Q: The target is a 3-hydroxyacyl-CoA dehydrogenase from Microbacteriaceae, possibly just one domain of it: MPTLLNAAQSETAESVIPIRSRASSPERAPRSPFEADDFFDFQPSLREELPDPAPLLENLAKSAFEIIAGARDLDQIARWVTDPVYRDLLRRVILGTRVRRRNNAPVPRPRVSVMSMTMFEPRDGVIEATILLNTHPRVRAVAIRLEGLDKRWRASVLAVL

The starting design is a 63-residue minibinder: ARIRRRIRRLRRKLRKFARNADRARRRGSSGSPDENKSIKKPIQKAVRKLIRLAVQFRREQEA

A model of the two together, with the target as the first chain:
């Protein structure tokens, strides 16, 4: 599964599924008698078609930290991330498991809370967020980019820093 | 290779900013919300740059 990677993460080669953020398809209602055929094409969703991103952002940030720590199953957020983000997280899970096994360490039960969240919307259907987590004992930053696709958000960038 | 190096540097910078935020919290500066805002702004700026670099890197790998 070699993926040439997005270097937004650690040194490991990680893959981010490219989300075509070619902006600027004009919004239009699908009016064709072939609406099902249009549905086979990749189409970004408009912001008004998408739910409030804030609850998802909070959940993704906390869950991603817990997943990397080994305390949460990656599959719980799989539907909310792109394939490259999933692979990046999986690699970090595998690495963390190897380190804990080598150190004979138990799976942690982390406490994590959101200290702050700032969202920026660079264009319709895209959210870029900065989340600060208190991971007890320290503060960590999480960077998330959400892109709307098929009327739901998916994280195309998710970096726990 | 150039974008990857920039991303690595920015990740290191962000970890440093997060440590600074943690130290401020531990000192009890939390009585100053304005200090929290001055700590958060550099983090926000660096995160936006990191995301843009990550998107650019992905796009170039796809080409």
């Amino acid at each position: 599964m070699p993926t040439l990677l997005n270097a937004a993460q650690s040194e490991t080669a990680e893959s981010v599924i490219p989300i075509r953020s070619r902006a600027s398809s004009p919004e239009r209602a699908p009016r064709s008698p072939f609406e099902a055929d249009d549905f086979f094409d990749f189409q970004p969703s408009l912001r008004e078609e998408l739910p409030d991103p804030a609850p998802l952002l909070e959940n993704l940030a906390k869950s991603a930290f817990e997943i990397i720590a080994g305390a949460r199953d990656l599959d719980q957020i799989a539907r909310w991330v792109t394939d490259p983000v999933y692979r990046d997280l999986l690699r970090r899970v595998i690495l963390g498991t190897r380190v804990r096994r080598r150190n004979n360490a138990p799976v942690p039960r982390p406490r994590v809370s959101v200290m702050s969240m700032t969202m920026f919307e660079p264009r319709d259907g895209v959210i870029e967020a900065t989340i600060l987590l208190n991971t007890h004992p320290r503060v960590r930053a999480v960077a998330i980019r959400l892109e709307g696709l098929d009327k739901r958000w998916r994280a195309s960038v998710l970096a726990v820093l | 290779a150039r974008i990857r190096r920039r991303i690595r540097r920015l990740r290191r910078k962000l970890r440093k900013f997060a440590r600074n935020a943690d130290r401020a919290r531990r000192r009890g500066s939390s009585g100053s919300p304005d200090e929290n805002k001055s700590i958060k702004k550099p983090i926000q700026k660096a995160v936006r740059k990191l995301i843009r670099l990550a998107v650019q890197f992905r796009r170039e790998q796809e080409a």

Where does it sit?

A: Its two helices lie across the target's strands. Helix 1 reaches Met115, the Pro137 to Val139 stretch and Leu161, while helix 2 runs over Thr118, Phe120, Thr130, Leu132 and Val157. Residues numbered up to 63 here are the binder's, and higher ones are the target's. All structures and outcomes are computed predictions, with no experiment behind them.

Q: Round 1 changes alanine 21 to valine, isoleucine 43 to arginine and valine 47 to isoleucine. Ala21 grazes Val139, Ile43 rests on Leu132, and Val47 on Thr130 and Ala143. Is this predicted to strengthen or weaken binding?

A: To weaken it greatly, leaving no reliable pose. A charge against Leu132 or crowding at position 47 could be responsible, but the mutations can't be separated.

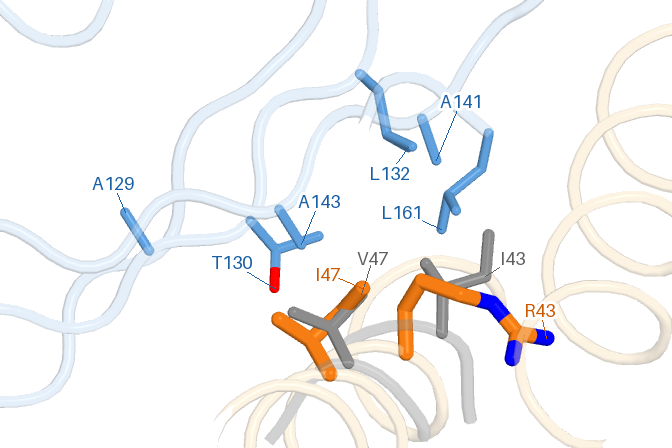
Valine 47 to isoleucine and isoleucine 43 to arginine near Thr130, Leu132 and Ala143, with old side chains gray, new ones orange and target residues blue. Throughout, dashed lines are the polar contacts of just the one model drawn; the text counts only contacts that most of the models share.

Q: Round 2 takes arginine 11 to isoleucine, arginine 15 to threonine and alanine 18 to arginine. Arg11 lies on Leu161 near Arg92, Arg15 brushes Leu161, and Ala18 brushes Val139. What is the net effect?

A: A predicted loss against the baseline, still the starting design. The pose shifts: Ile11 meets Ala141 and Leu161, Thr15 skims Leu132 and Val139, and Arg18 lands on Met115 and Ser116. Binder Arg26 loses its hydrogen bond to the Pro137 backbone. Arg18 may be unwelcome near the target's Arg138 and Arg140.

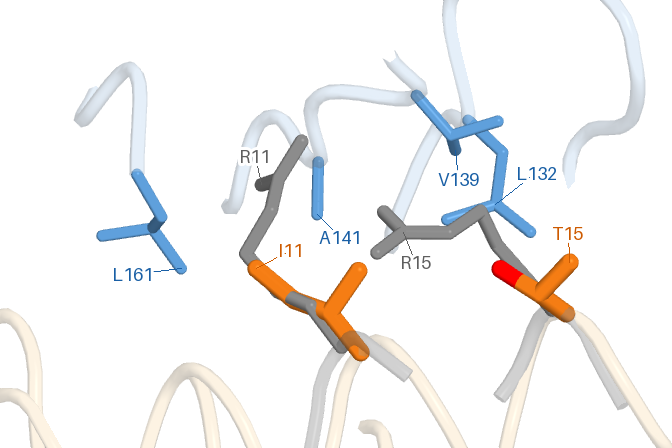
Arginine 11 to isoleucine and arginine 15 to threonine near Val139, Ala141 and Leu161, with the old binder overlaid on the new pose.

Q: Round 3 changes lysine 40 to isoleucine and glutamine 44 to valine. Lys40 skims Ser116 and Leu132, while Gln44 hydrogen-bonds to Thr118 and lies against it and Thr130. What does that do to affinity?

A: It raises predicted affinity, and both enter the baseline. Ile40 still only skims its neighbors, but Val44 touches Phe120 as well as both threonines. Nonpolar packing here plausibly outweighs the lost hydrogen bond, though neither mutation appears alone.

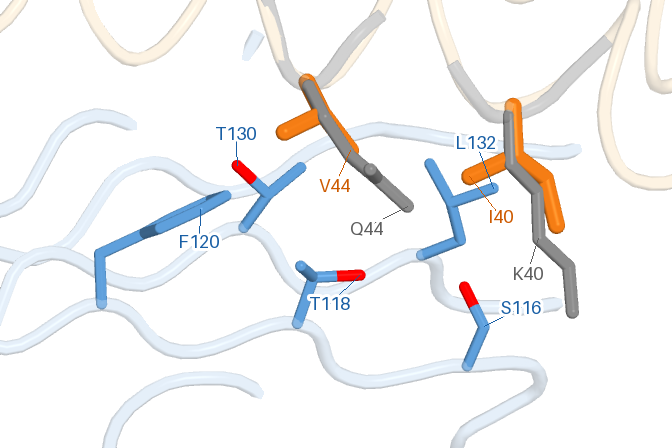
Glutamine 44 to valine and lysine 40 to isoleucine beside Thr118, Phe120, Thr130 and Leu132.

Q: Round 4 takes arginine 26 to glutamine and arginine 58 to alanine. Arg26 hydrogen-bonds to the Pro137 backbone, and Arg58 forms a salt bridge with Glu147, near Arg145. Does this variant retain less affinity than the baseline?

A: Yes, it is predicted to retain less. Gln26 hardly reaches Pro137, and Ala58 has no lasting contact. Losing polar links on both helices is the likely cost.

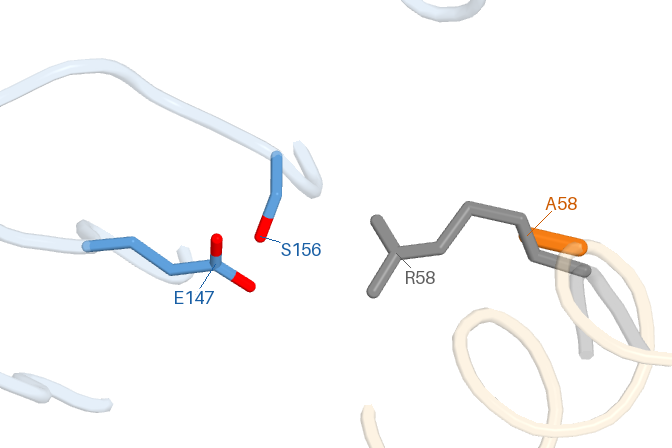
Arginine 58 to alanine near Glu147 and Ser156.

Q: Round 5 changes leucine 14, which rests on Leu161, to phenylalanine, and arginine 59, near Arg123 and Arg145, to alanine. Could that tighten the hold?

A: No, the predicted hold is much looser. Phe14 still meets Leu161 and Ala59 loses touch with the target. Binder Arg25 loses its hydrogen bond to the Pro137 backbone, and Arg58 its bridge to Glu147. The bulky ring may unsettle the helices, since removing like-charge repulsion should hardly hurt.

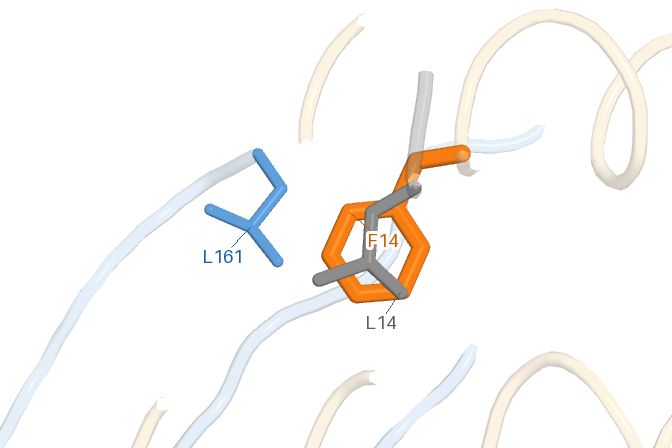
Leucine 14 to phenylalanine beside Leu161.

Q: Round 6 takes alanine 18 to glutamate and arginine 48 to isoleucine. Ala18 grazes Val139, and Arg48 lies on Phe120 while pairing with Glu128. Verdict?

A: Predicted to be beneficial, so both join the baseline. Glu18 forms a salt bridge with Arg138, lies against Val139 and Arg140, and hydrogen-bonds to the Ala141 backbone. Ile48 touches Phe120 and Glu128 without the bridge. An acid seems well matched to that arginine-rich stretch.

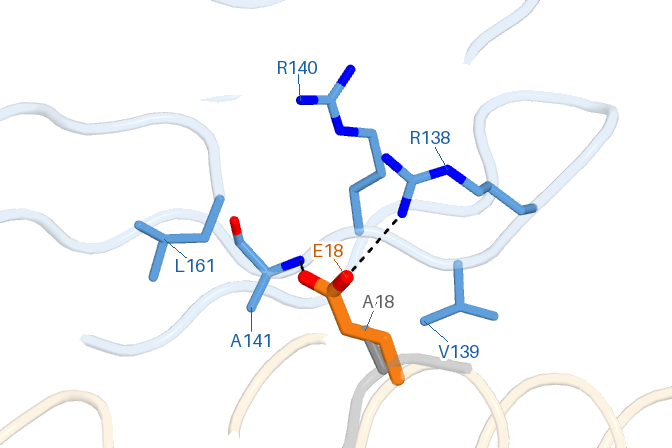
Alanine 18 to glutamate beside Arg138, Val139, Arg140 and Ala141.

Q: Round 7 changes arginine 11 to glutamine, glutamate 18 to lysine and arginine 52 to tyrosine. Arg11 touches Leu161, Glu18 has those new contacts, and Arg52 pairs with Glu128. Stronger or weaker?

A: Predicted to be weaker. The pose moves, and Gln11 and Tyr52 make no lasting contact. Lys18 reaches Leu161 and bonds to its backbone, but sits near Arg140. Lost salt bridges and added repulsion probably both contribute.

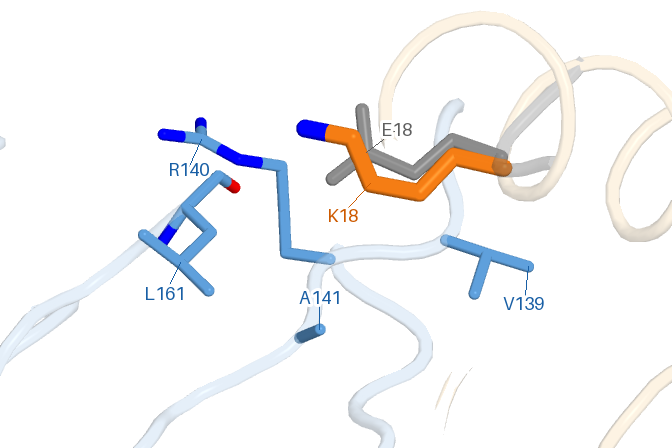
Glutamate 18 to lysine near Arg140 and Leu161, with the old binder overlaid on the new pose.

Q: Round 8 takes alanine 21 to leucine and aspartate 22 to glutamate. Ala21 brushes Val139, and Asp22 rests against it. What is the net effect?

A: None is predicted, so the baseline stays. Leu21 covers Met115 and Val139, while Glu22 touches Arg138 and Val139 and bonds to the latter's backbone. Losses elsewhere may offset this, as Glu18 leaves Arg140 and Ala54 leaves Val157.

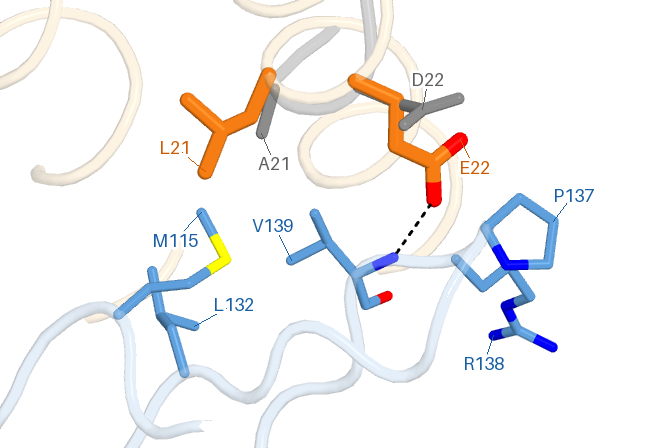
Aspartate 22 to glutamate and alanine 21 to leucine near Met115, Arg138 and Val139, with the old binder overlaid on the new pose.

Q: Round 9 changes arginine 25 to isoleucine, arginine 52 to lysine and arginine 58 to leucine. Arg25 lies on Met115 and Asn134, Arg52 pairs with Glu128, and Arg58 now rests on Pro84. What happens to affinity?

A: Predicted affinity falls. Lys52 keeps the bridge, Leu58 keeps Pro84, and Ile25 keeps Met115 but not Asn134. Such modest contact changes don't clearly explain the drop.

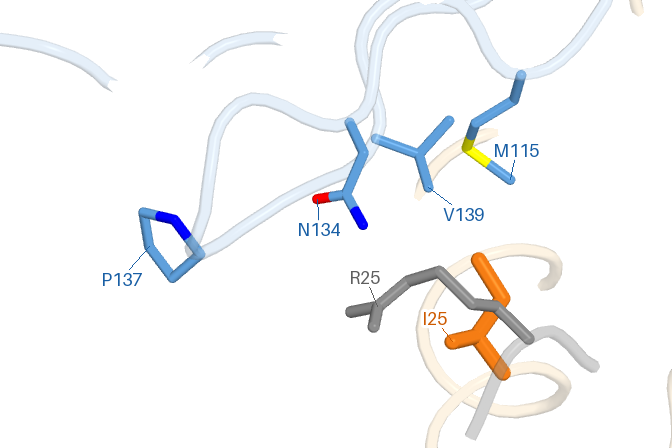
Arginine 25 to isoleucine near Met115 and Asn134.

Q: Round 10 takes leucine 14 to isoleucine, aspartate 22 to glutamate and alanine 54 to leucine. Leu14 now only grazes Leu161, Asp22 touches Val139, and Ala54 touches Val157. Does the variant retain less affinity?

A: No, it is predicted to hold more, and all three are carried forward. Ile14 settles on Leu161, Leu54 lies on Val157, and Glu22 again reaches Arg138 and the Val139 backbone. Snugger nonpolar packing may help, since Glu22 brought no net gain in round 8, but the credit can't be divided.

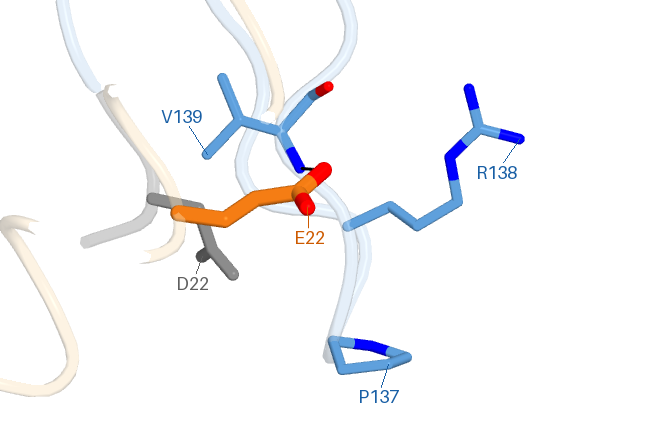
Aspartate 22 to glutamate beside Pro137, Arg138 and Val139.

Q: Round 11 changes valine 44 to methionine and leucine 50 to aspartate. Val44 sits on Thr118, Phe120 and Thr130, and Leu50 on Leu161. Could this give a tighter hold?

A: No, a far looser one is predicted, with no dependable pose. Burying aspartate against a leucine would be costly, and methionine may be too long for its spot. Either could be the cause.

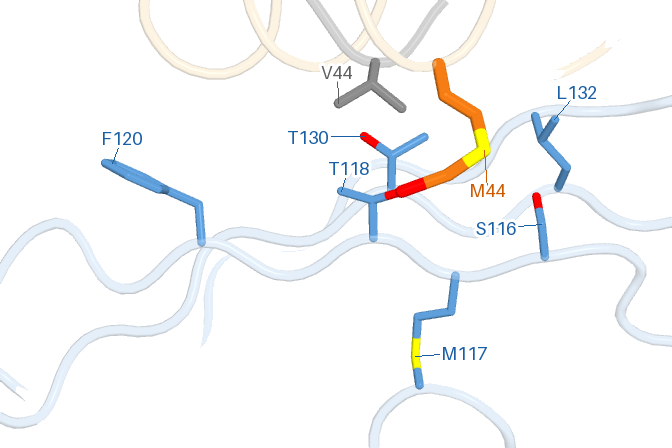
Valine 44 to methionine near Thr118, Phe120 and Thr130.

Q: Round 12 takes arginine 11 to lysine, arginine 25 to methionine and proline 42 to glutamine. Arg11 touches Leu161 near Arg92, Arg25 touches Met115, and Pro42 has no regular partner. Verdict?

A: Neutral in the predictions, so none is kept. Lys11 stays on Leu161, Met25 spreads over Met115, Asn134 and Val139, and Gln42 remains clear of the target. The broader contact brings no evident gain.

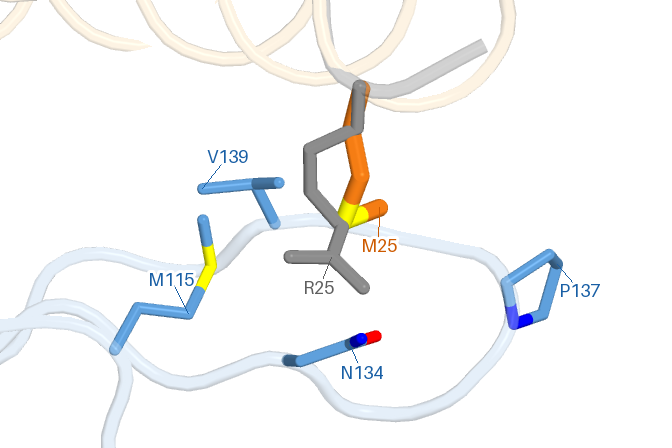
Arginine 25 to methionine beside Met115, Asn134 and Val139.

Q: Round 13 changes arginine 26 to alanine, isoleucine 48 to arginine and glutamine 56 to glutamate. Arg26 now just brushes Pro137, Ile48 lies on Phe120 and Glu128, and Gln56 is off the interface. Does binding strengthen or weaken?

A: Neither; predicted binding stays about the same, as does the baseline. Ala26 and Glu56 have no lasting partners. Arg48 restores the Glu128 bridge while still covering Phe120, apparently an even trade.

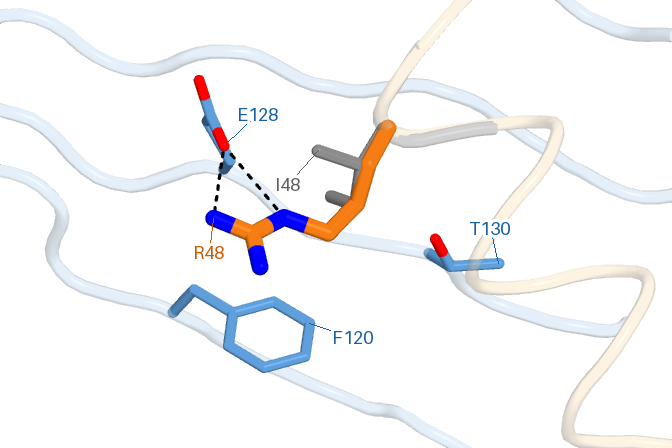
Isoleucine 48 to arginine beside Phe120 and Glu128.

Q: Round 14 pairs isoleucine 48 to arginine, at that same spot, with arginine 4 to glutamate, away from the target. Net effect?

A: No net change is predicted. Glu4 stays out of contact, and Arg48 again meets Phe120 and Glu128. This near-isolated reversal suggests that round 6 owed its gain mainly to Glu18.

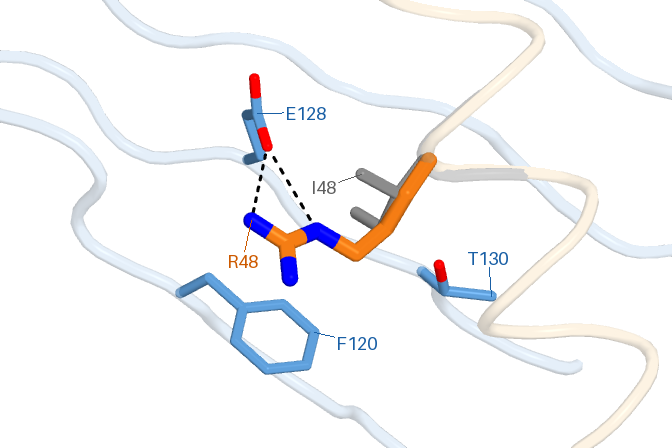
Isoleucine 48 to arginine near Phe120, Glu128 and Thr130.

Q: Round 15 combines arginine 11 to lysine, on Leu161, with isoleucine 48 to arginine, on Phe120 and Glu128. What does that do to affinity?

A: It leaves predicted affinity essentially unchanged. Lys11 keeps Leu161, and Arg48 keeps Phe120 and bridges to Glu128. The long hydrocarbon stems probably preserve the packing.

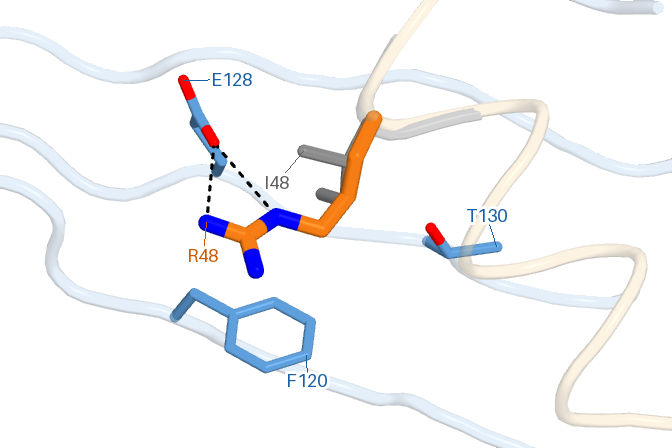
Isoleucine 48 to arginine, with Phe120, Glu128 and Thr130 alongside.

Q: Round 16 takes arginine 15 to histidine, arginine 25 to glutamine and leucine 54 to lysine. They currently lie on Arg138, Met115 and Val157 respectively. Is less affinity retained?

A: No, about the same is predicted, and the baseline stands. His15 grazes Leu161, Gln25 grazes Met115 and Asn134, and Lys54 still covers Val157, presumably with its stem. Binder Glu22 gains a salt bridge to Arg138, perhaps offsetting the lighter contacts.

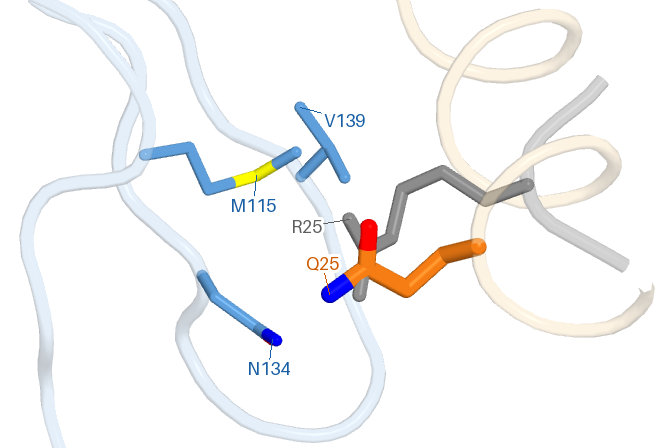
Arginine 25 to glutamine near Met115, Asn134 and Val139.

Q: Round 17 changes arginine 15, against Arg138, to glutamate, and isoleucine 43, against Leu132, to tyrosine. Could the hold tighten?

A: No, it is predicted to loosen. Glu15 finds no partner despite its opposite charge. Tyr43 reaches Leu132 and Ala141, while Glu18 loses Arg140 and its bond to the Ala141 backbone. The ring may be crowding Glu18 out.

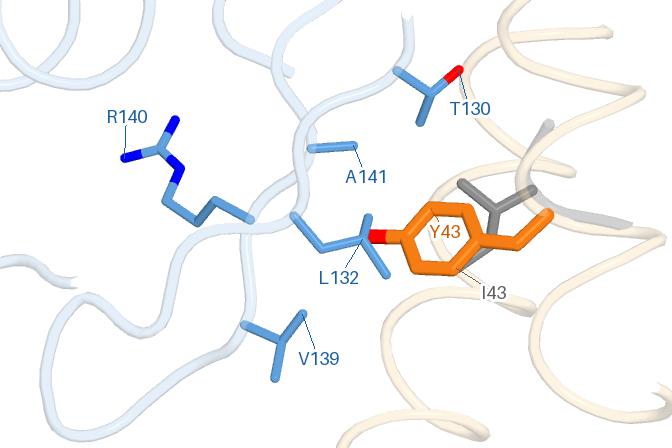
Isoleucine 43 to tyrosine near Leu132, Arg140 and Ala141.

Q: Round 18 takes lysine 41 to glycine and arginine 58 to glutamine. Lys41 is off the interface. Arg58 touches Pro84, pairs with Glu147 near Arg145, and bonds to the Ser156 backbone. Verdict?

A: Predicted to be neutral, so neither is adopted. Gly41 makes no contact, and Gln58 keeps only the Ser156 bond. The salt bridge therefore looks dispensable. Hydrogen bonding may matter more, which would fit the losing variants with alanine or leucine here.

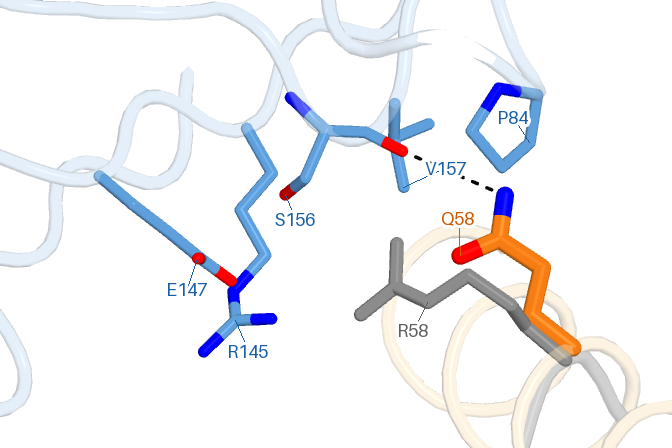
Arginine 58 to glutamine near Pro84, Glu147 and Ser156.

Q: Which design comes out best?

A: The round 10 baseline, predicted to bind far better than the start, with a confidently modelled interface. It carries Ile14, Glu18, Glu22, Ile40, Val44, Ile48 and Leu54: ARIRRRIRRLRRKIRKFERNAERARRRGSSGSPDENKSIIKPIVKAVIKLIRLLVQFRREQEA

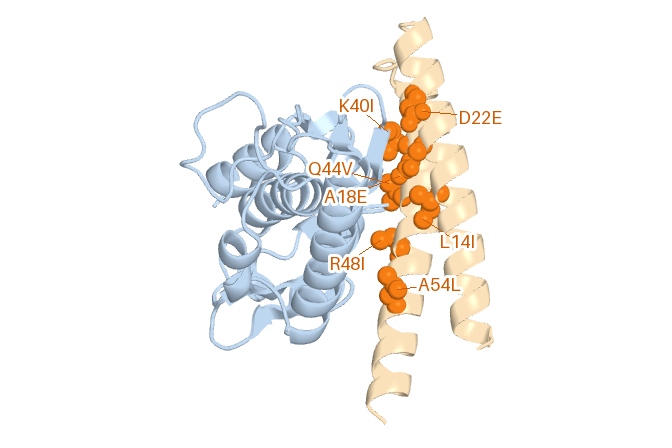
The final complex, with the target pale blue, the binder pale orange and side chains that differ from the start as orange spheres.

Q: What does this target want from a binder?

A: The predictions favor a nonpolar face on helix 2: Ile43 on Leu132, Val44 on Thr118 and Phe120, Val47 on Thr130 and Ala143, Leu50 on Leu161, and Ile51 and Leu54 on Val157. On helix 1, they favor an aliphatic residue at 14 against Leu161 and glutamate at 18, joined by another at 22, facing Arg138 and the nearby backbone.

The edges are more forgiving. Position 48 accepts isoleucine or arginine, 11 arginine or lysine, 54 leucine or lysine, and 58 a long hydrogen-bonding side chain.

They argue against positive charge at 18, charges at 43 or 50, aromatic rings at 14 or 43, and extra bulk at 44 or 47. Each of those came with other mutations, so these cautions remain inferences.